# Mutating a minibinder against an LprI-like protein

The target is a lysozyme inhibitor LprI-like N-terminal domain-containing protein from Enterobacterales.

Target sequence: MKFFLIVSYIALTFSAPSKSFASEVEAGSPASILDSKEDDFCIKASQTDGGMSHYHDCLNNALSKSNKKLTEKYEEKLKEITYSKDYDFYDSINSDRKSLRPKIEASYKNEQKTWIIYRESYCKNIVSGNITGDSAFVGYISCTINMNKRRVEEINLMYNPASTW

Starting minibinder, 67 residues: RTMTTEEFRARLQRSLAAAERRGNRAQARAIRKDLRVVNGLKEPVTDAEIRKIERLNAGVFGLPALQ

Predicted complex (target, then binder):
């Protein structure tokens, strides 16, 4: 049976070739949360100008920009909750004289506070084994920046009642 | 006490060897990155910069910033 033998040997031979190629590419490994584009930029900048202090200043600046963007996006969503006409229905629920808008605002503020506490804990824990050399600080910054980027996307995706319909 | 760039590299190399003996691939990767940064600098790492590194790492874990 030529078909049976061909199928059997083809499957075995294909598995072997896949191990030998692309070994140096590190084949589609996702970027670690401890690696960031900002860190890659700061490493490259330190190779052309300044020393280790310049590298760390570059990283601190990148972290500051990332935190500023997170704060801006948080505040933009808060203003939407505060001023969007889509929340006027919740204000009109007056049978017990309680507007829902202040509760929604408070819940969002509390969520952000709790999320920042989580981010700090997560990024400190994931670098706890890397205190040697520069790894804890650098990894903490990259983790924080990457977490901030993910949170900005979550904030952007937060559903508002029909405001964009 | 001051630490030279060569002493700092040697510390990183010892730490890398220890991480490799333990099979700690994540730690070894991080230390290799540290070595690439140090080896790629235009200027040698200064003692002041090494002390800053130690303060920054301690700060991640909530330890005193100045010592």
């Amino acid at each position: 049976m030529k078909f049976f033998l061909i199928v059997s040997y083809i499957a075995l031979t294909f598995s072997a070739p896949s191990k030998s190629f692309a070994s140096e590419v590190e084949a589609g490994s996702p970027a670690s949360i401890l690696d960031s584009k900002e860190d890659d930029f700061c490493i490259k900048a330190s190779q052309t100008d300044g020393g280790m202090s310049h590298y760390h200043d570059c990283l601190n600046n990148a972290l500051s920009k990332s935190n500023k963007k997170l704060t801006e996006k948080y505040e933009e969503k808060l203003k939407e909750i505060t001023y969007s006409k889509d929340y006027d229905f919740y204000d009109s629920i007056n049978s017990d004289r309680k507007s829902l808008r202040p509760k929604i605002e408070a819940s969002y503020k509390n969520e952000q506070k709790t999320w920042i506490i989580y981010r700090e804990s997560y990024c400190k824990n994931i670098v706890s084994g890397n205190i040697t050399g520069d790894s804890a600080f650098v990894g903490y910054i990259s983790c924080t920046i990457n977490m901030n980027k993910r949170r900005v996307e979550e904030i952007n995706l937060m559903y508002n009642p029909a405001s964009t319909w | 006490r001051t630490m030279t760039t060569e002493e700092f590299r040697a510390r990183l190399q010892r730490s890398l060897a220890a991480a490799e003996r333990r099979g700690n691939r994540a730690q070894a990767r991080a230390i290799r990155k540290d070595l690439r940064v140090v080896n790629g600098l235009k200027e040698p790492v200064t003692d002041a910069e090494i002390r800053k590194i130690e303060r920054l790492n301690a700060g991640v874990f909530g330890l005193p910033a100045l010592q």

The site includes a helical stretch around target Met52 and His56, an acidic patch at Asp35 and Asp39, and a loop at Asp134 flanked by hydrophobic residues. The starting binder meets it mainly through helices 2 and 3. Every structure and effect described here is computed rather than measured, and all mutations are in the binder.

## 1. Leu56 to Phe

Predicted binding by the Leu56 to Phe variant resembles that of the starting design. On helix 3, leucine rests against target His56 and Phe137, whereas the ring meets Ala136, Phe137 and Tyr140. One hydrophobic fit apparently substitutes for another, and Leu56 stays.

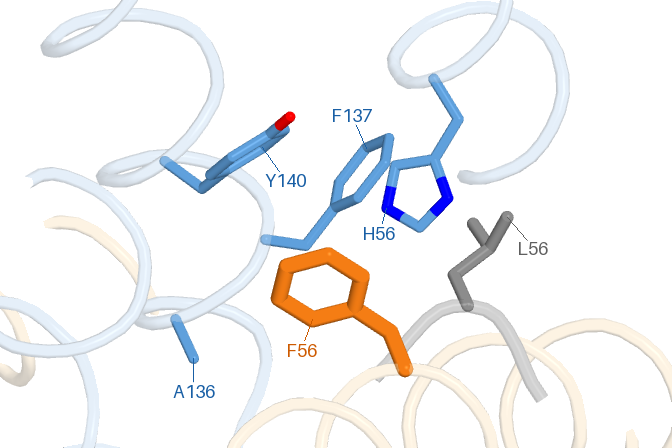
Leu56 (gray) to Phe (orange), with target His56, Ala136, Phe137 and Tyr140 in blue. Each close-up shows one of several predicted models, with close polar atoms joined by dashes; the text goes by what most predictions agree on, which may be fewer bonds.

## 2. Glu49 to Leu and Asn57 to Thr

Together, these mutations are predicted to reduce affinity. On helix 3, Glu49 hydrogen-bonds to the target backbone at Met52 and Ser53, and Asn57 at Ile131, Gly133 and Phe137. The variant cannot be placed reliably, perhaps because those bonds are disrupted, and is dropped.

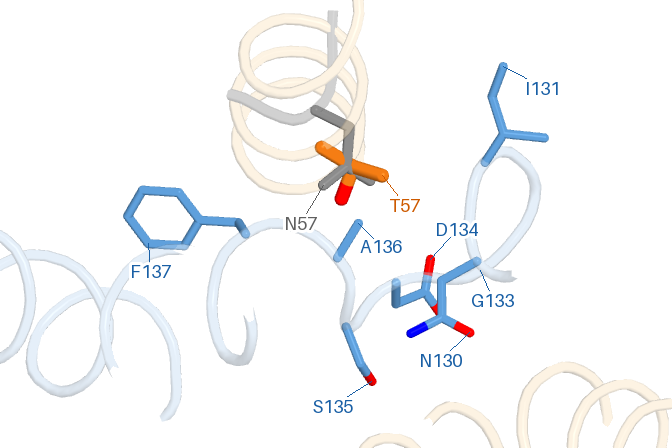
Asn57 to Thr, with target residues including Ile131, Gly133 and Phe137.

## 3. Val38 to Leu

Versus the starting design, Val38 to Leu is predicted to bind far better. Valine on helix 2 only grazes target Met52, while the longer leucine packs against it, plausibly burying more nonpolar surface. The binder shifts, giving up hydrogen bonds from Gln27 and Ala30 but bringing helix 1 to target Asp134: Arg11 forms a salt bridge, Leu12 packs and Ser15 hydrogen-bonds. Leu38 is carried forward.

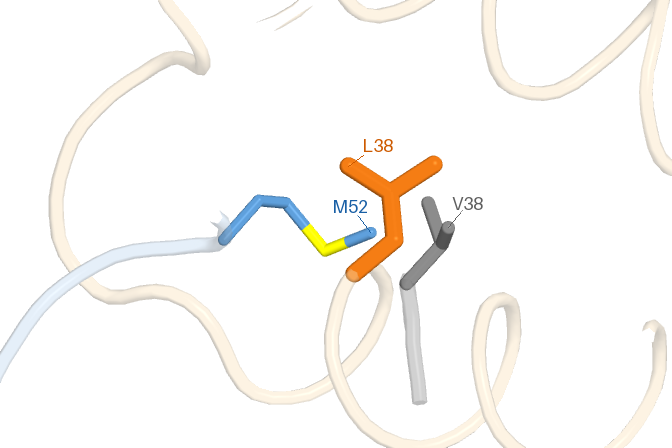
Val38 to Leu, with target Met52.

## 4. Asp34 to Glu

Modelled binding by the Asp34 to Glu variant resembles that of the best design so far. From helix 2, both acids touch target Met52 and hydrogen-bond to His56 and Ser135. Glutamate adds packing against target Ser135 and Val138 without clear benefit, so Asp34 stays.

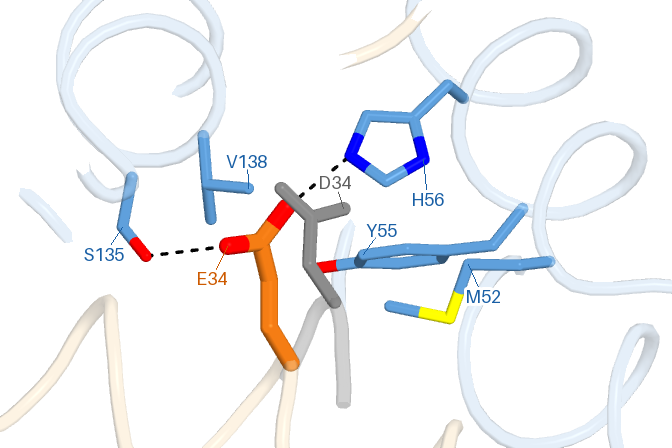
Asp34 to Glu, with target Met52, His56, Ser135 and Val138.

## 5. Val45 to Phe

Val45 to Phe is predicted to reduce affinity sharply. This loop valine lies against target Met52, where a ring may be too bulky. No dependable bound structure emerges, and valine stays.

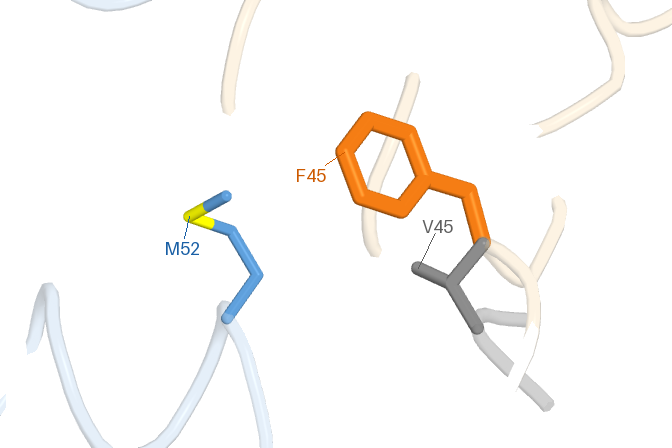
Val45 to Phe, with target Met52.

## 6. Glu49 to Asp and Gly59 to Ala

Versus the best design so far, this pair is predicted to bind far worse. The shorter Asp49 touches target Met52 but loses the backbone bond to Ser53, and the binder shifts, losing the helix 1 contacts with target Asp134. Position 59 makes no consistent contact as either residue. Neither mutation is kept.

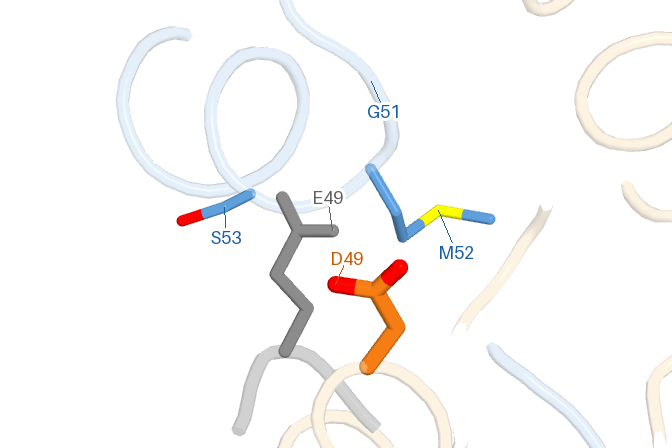
Glu49 to Asp, with target Gly51, Met52 and Ser53.

## 7. Ala30 to Ile and Asp34 to Ala

Predicted binding by this variant falls far behind that of the best design so far. On helix 2, Ile30 exchanges contact with target Val138 for Leu34 and Gly139, while binder Ala34 cannot retain the hydrogen bonds to target His56 and Ser135. Either added bulk or lost bonds could explain why the binder shifts. Both mutations are dropped.

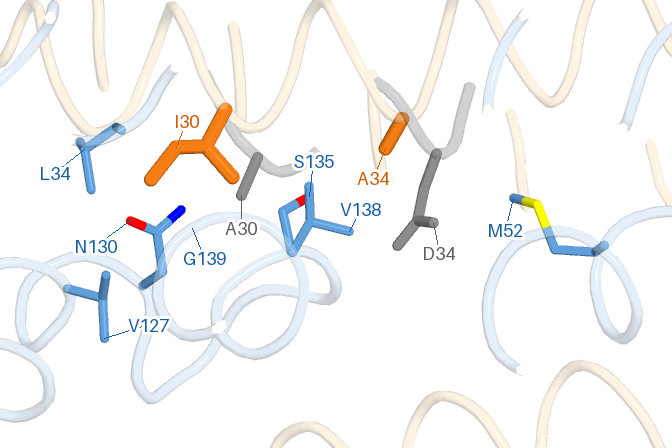
Ala30 to Ile and Asp34 to Ala, with target Leu34, Met52, Ser135, Val138 and Gly139.

## 8. Asp34 to Gln and Glu49 to Asp

This pair is computed to be affinity-neutral. Gln34 trades the bonds to target His56 and Ser135 for wider packing and a bond to the Asp134 backbone. Binder Asp49 hydrogen-bonds to target Ser53 and the Met52 backbone. The new contacts may offset those lost, and neither mutation is adopted.

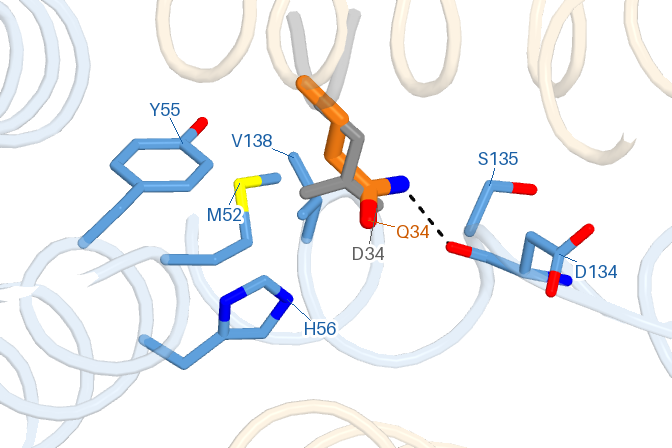
Asp34 to Gln, with target Met52, Tyr55, His56, Asp134 and Val138.

## 9. Glu49 to Leu and Leu56 to Phe

Versus the best design so far, this pair is expected to bind far worse. Its placement is uncertain, and it is discarded. A leucine side chain cannot replace the bond from Glu49 to target Ser53, making it the likelier cause, although Phe56 has been tested alone only in the starting design.

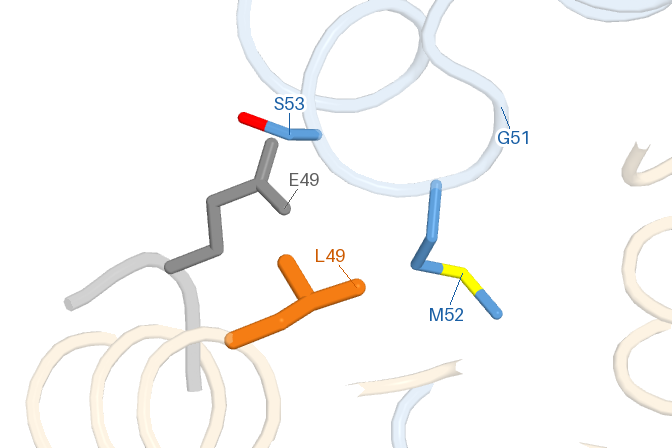
Glu49 to Leu, with target Gly51, Met52 and Ser53.

## 10. Glu49 to Asp

Predicted binding with Glu49 to Asp alone trails the best design so far by a wide margin. The bond to the target Ser53 backbone disappears, the binder shifts, and its Arg11 and Leu12 leave target Asp134. Reach seems to matter in this background, and the loss in variant 6 need not involve Ala59. Glu49 stays.

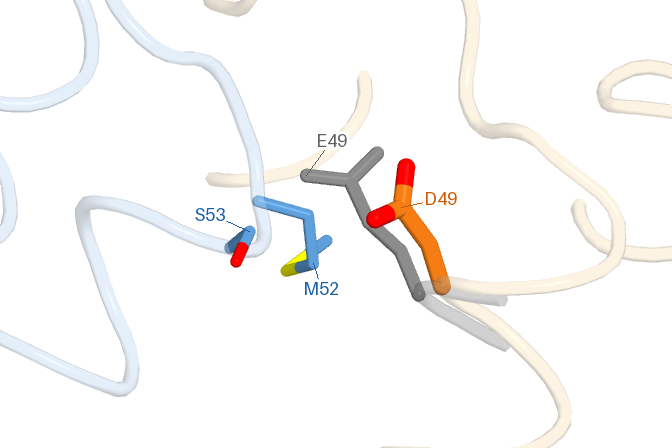
Glu49 to Asp, with target Met52 and Ser53 and the old binder superimposed on the new pose.

## 11. Glu49 to Thr and Val60 to Lys

These mutations are predicted to reduce affinity greatly. Threonine may fall short of target Ser53, while lysine puts a charge where Val60 on helix 3 meets target Ala136, Phe137 and Tyr140. Without a reliable structure, both explanations remain tentative. The pair is dropped.

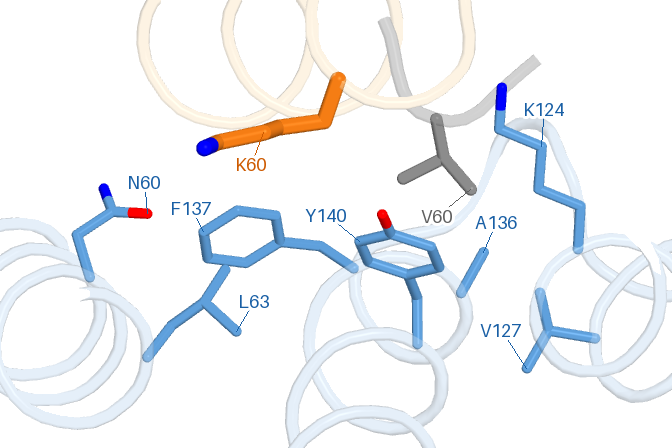
Val60 to Lys, with target residues including Lys124, Ala136, Phe137 and Tyr140.

## 12. Phe61 to Leu

Versus the best design so far, Phe61 to Leu is predicted to bind far worse. This helix 3 position still touches target Val127, Ser128, Ile131 and Ala136 but loses Asn130, and helix 1 loses its contacts with target Asp134. The larger ring may help orient the whole binder, and it stays.

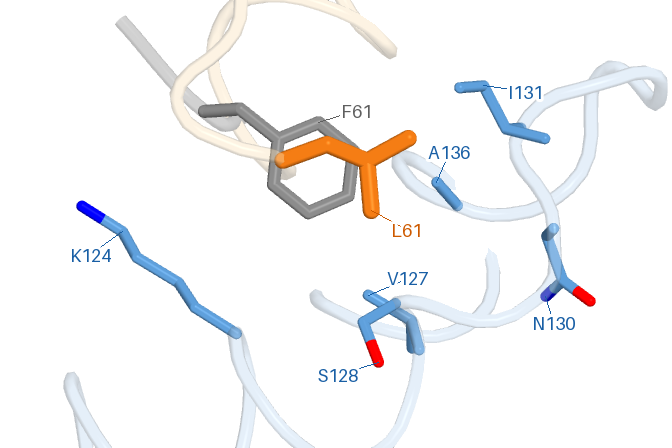
Phe61 to Leu, with target Val127, Ser128, Asn130, Ile131 and Ala136.

## 13. Asp34 to Glu and Glu54 to Asp

Predicted binding by this variant surpasses that of the best design so far. Glu34 repeats its contacts from variant 4, where it is neutral, which points to Asp54 on helix 3, alone or in combination. Yet Asp54 merely brings a like charge near target Asp134, where Glu54 has no consistent contact, so the contacts do not explain the gain. Both are carried forward.

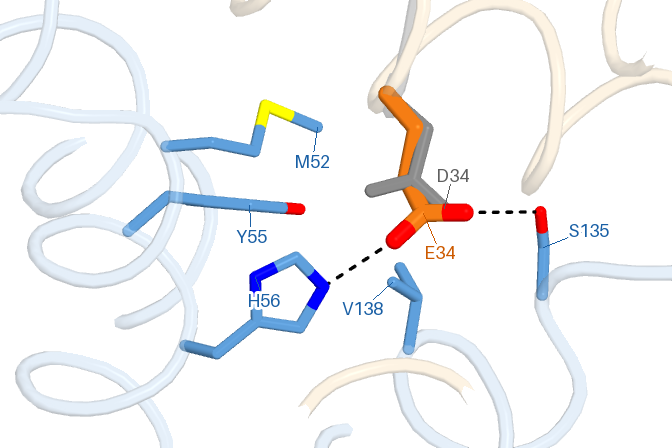
Asp34 to Glu, with target Met52, His56, Ser135 and Val138.

## 14. Ala30 to Ile and Glu34 to Arg

This pair is computed to be strongly affinity-reducing. Arg34 reverses the charge and bonds to the target Asp134 backbone instead of His56 and Ser135. Binder Ile30 adds contacts with target Leu34 and Gly139, while binder Ser15 leaves target Asp134. As in variant 7, the two effects cannot be separated, and neither mutation is kept.

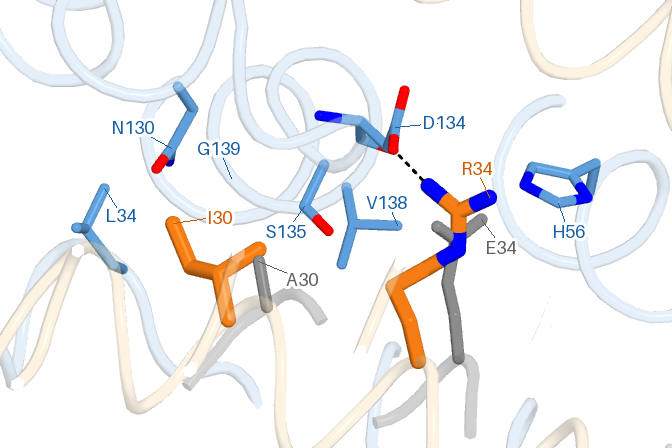
Glu34 to Arg and Ala30 to Ile, with target Leu34, His56, Asp134, Ser135 and Val138.

## 15. Arg25 to Glu and Leu56 to Phe

Versus the best design so far, this pair is predicted to bind about equally well. Position 25 on helix 2 makes no lasting contact with either charge. Phe56 keeps target His56 and Phe137 and adds Asn60, again suggesting that leucine suffices. Neither mutation is adopted.

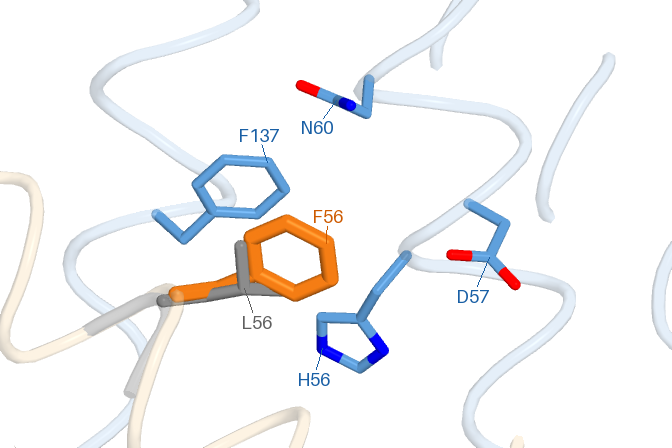
Leu56 to Phe, with target His56, Asp57, Asn60 and Phe137.

## 16. Arg11 to His

Modelled binding by the Arg11 to His variant trails that of the best design so far. Histidine touches and hydrogen-bonds to target Asp134, but the salt bridge is gone. A mostly uncharged ring probably suits this acid less well, and Arg11 stays.

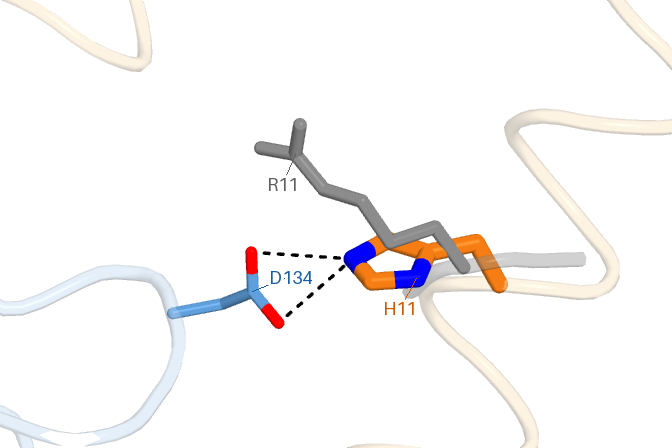
Arg11 to His, with target Asp134.

## 17. Ile31 to Gln

Ile31 to Gln is predicted to reduce affinity. Isoleucine on helix 2 only brushes target Asp134 and Ser135. Glutamine packs against that serine, but binder Phe61 and Leu63 lose target Ile131, which may outweigh the gain. The mutation is dropped.

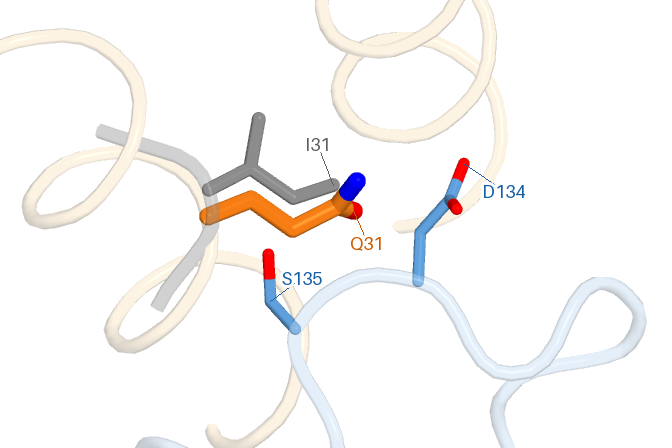
Ile31 to Gln, with target Asp134 and Ser135.

## 18. Glu49 to Asp

Versus the best design so far, Glu49 to Asp is now predicted to bind about equally well. Aspartate loses the backbone bond to target Ser53 but keeps a bond to its side chain, and binder Lys52 gains contact there. Unlike in variant 10, helix 1 holds its contacts, suggesting that the cost of shortening depends on the surrounding sequence. Glu49 stays.

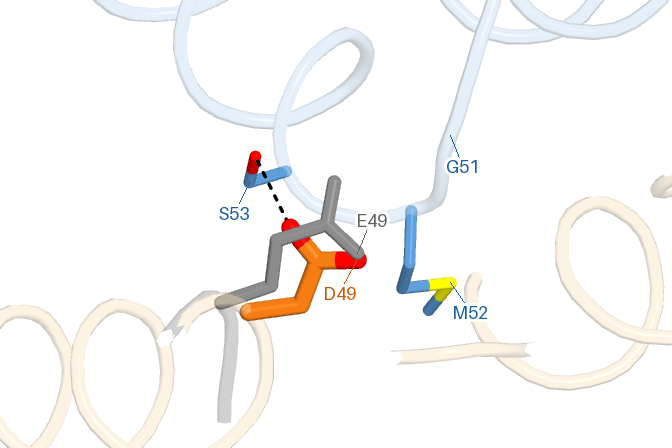
Glu49 to Asp, with target Gly51, Met52 and Ser53.

## 19. Ile31 to Leu and Leu41 to Gln

Predicted binding by this variant exceeds that of the best design so far. Leu31 settles against target Ser135 while remaining nonpolar. In the binder's loop, Gln41 keeps contact with target Gly51 and replaces packing against Met52 with a hydrogen bond to its backbone. Either mutation could supply the gain, and both are kept.

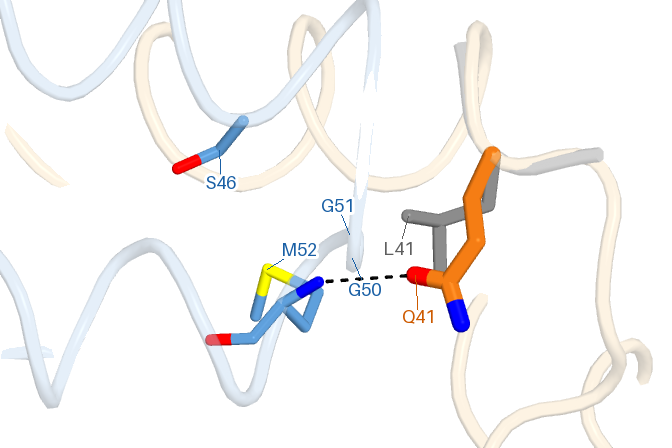
Leu41 to Gln, with target Ser46, Gly50, Gly51 and Met52.

## What this target wants from a binder

Variant 19 is the best design overall, carrying Leu31, Glu34, Leu38, Gln41 and Asp54. Its interface is confidently modelled, and it is predicted to bind far better than the start.

Final sequence: RTMTTEEFRARLQRSLAAAERRGNRAQARALRKELRVLNGQKEPVTDAEIRKIDRLNAGVFGLPALQ

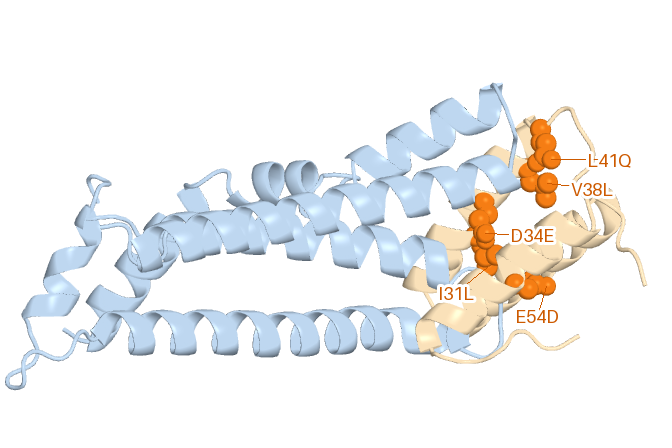
The final complex, with the target pale blue, the binder pale orange and side chains that differ from the start as orange spheres.

The predictions favor two hydrophobic anchors: binder Leu38 against target Met52, and binder Val60 and aromatic Phe61 against the surface around target Ile131, Ala136 and Phe137. Binder position 56 accepts leucine or phenylalanine.

Among polar contacts, they favor a positive Arg11 facing target Asp134 and an acid or amide at position 34. Position 49 appears to need a hydrogen bond to target Ser53, which glutamate supplies more dependably than aspartate. Leu31 and Gln41 are favored as a pair, as are Glu34 and Asp54. Binder Arg29 and Lys33 complement the acidic patch, though neither is tested.

The predictions disfavor phenylalanine at binder position 45, leucine at 61, histidine at 11 and glutamine at 31. Ile30, Ala34, Arg34, Leu49, Thr49, Thr57 and Lys60 also warrant caution, although each is seen only in double mutants.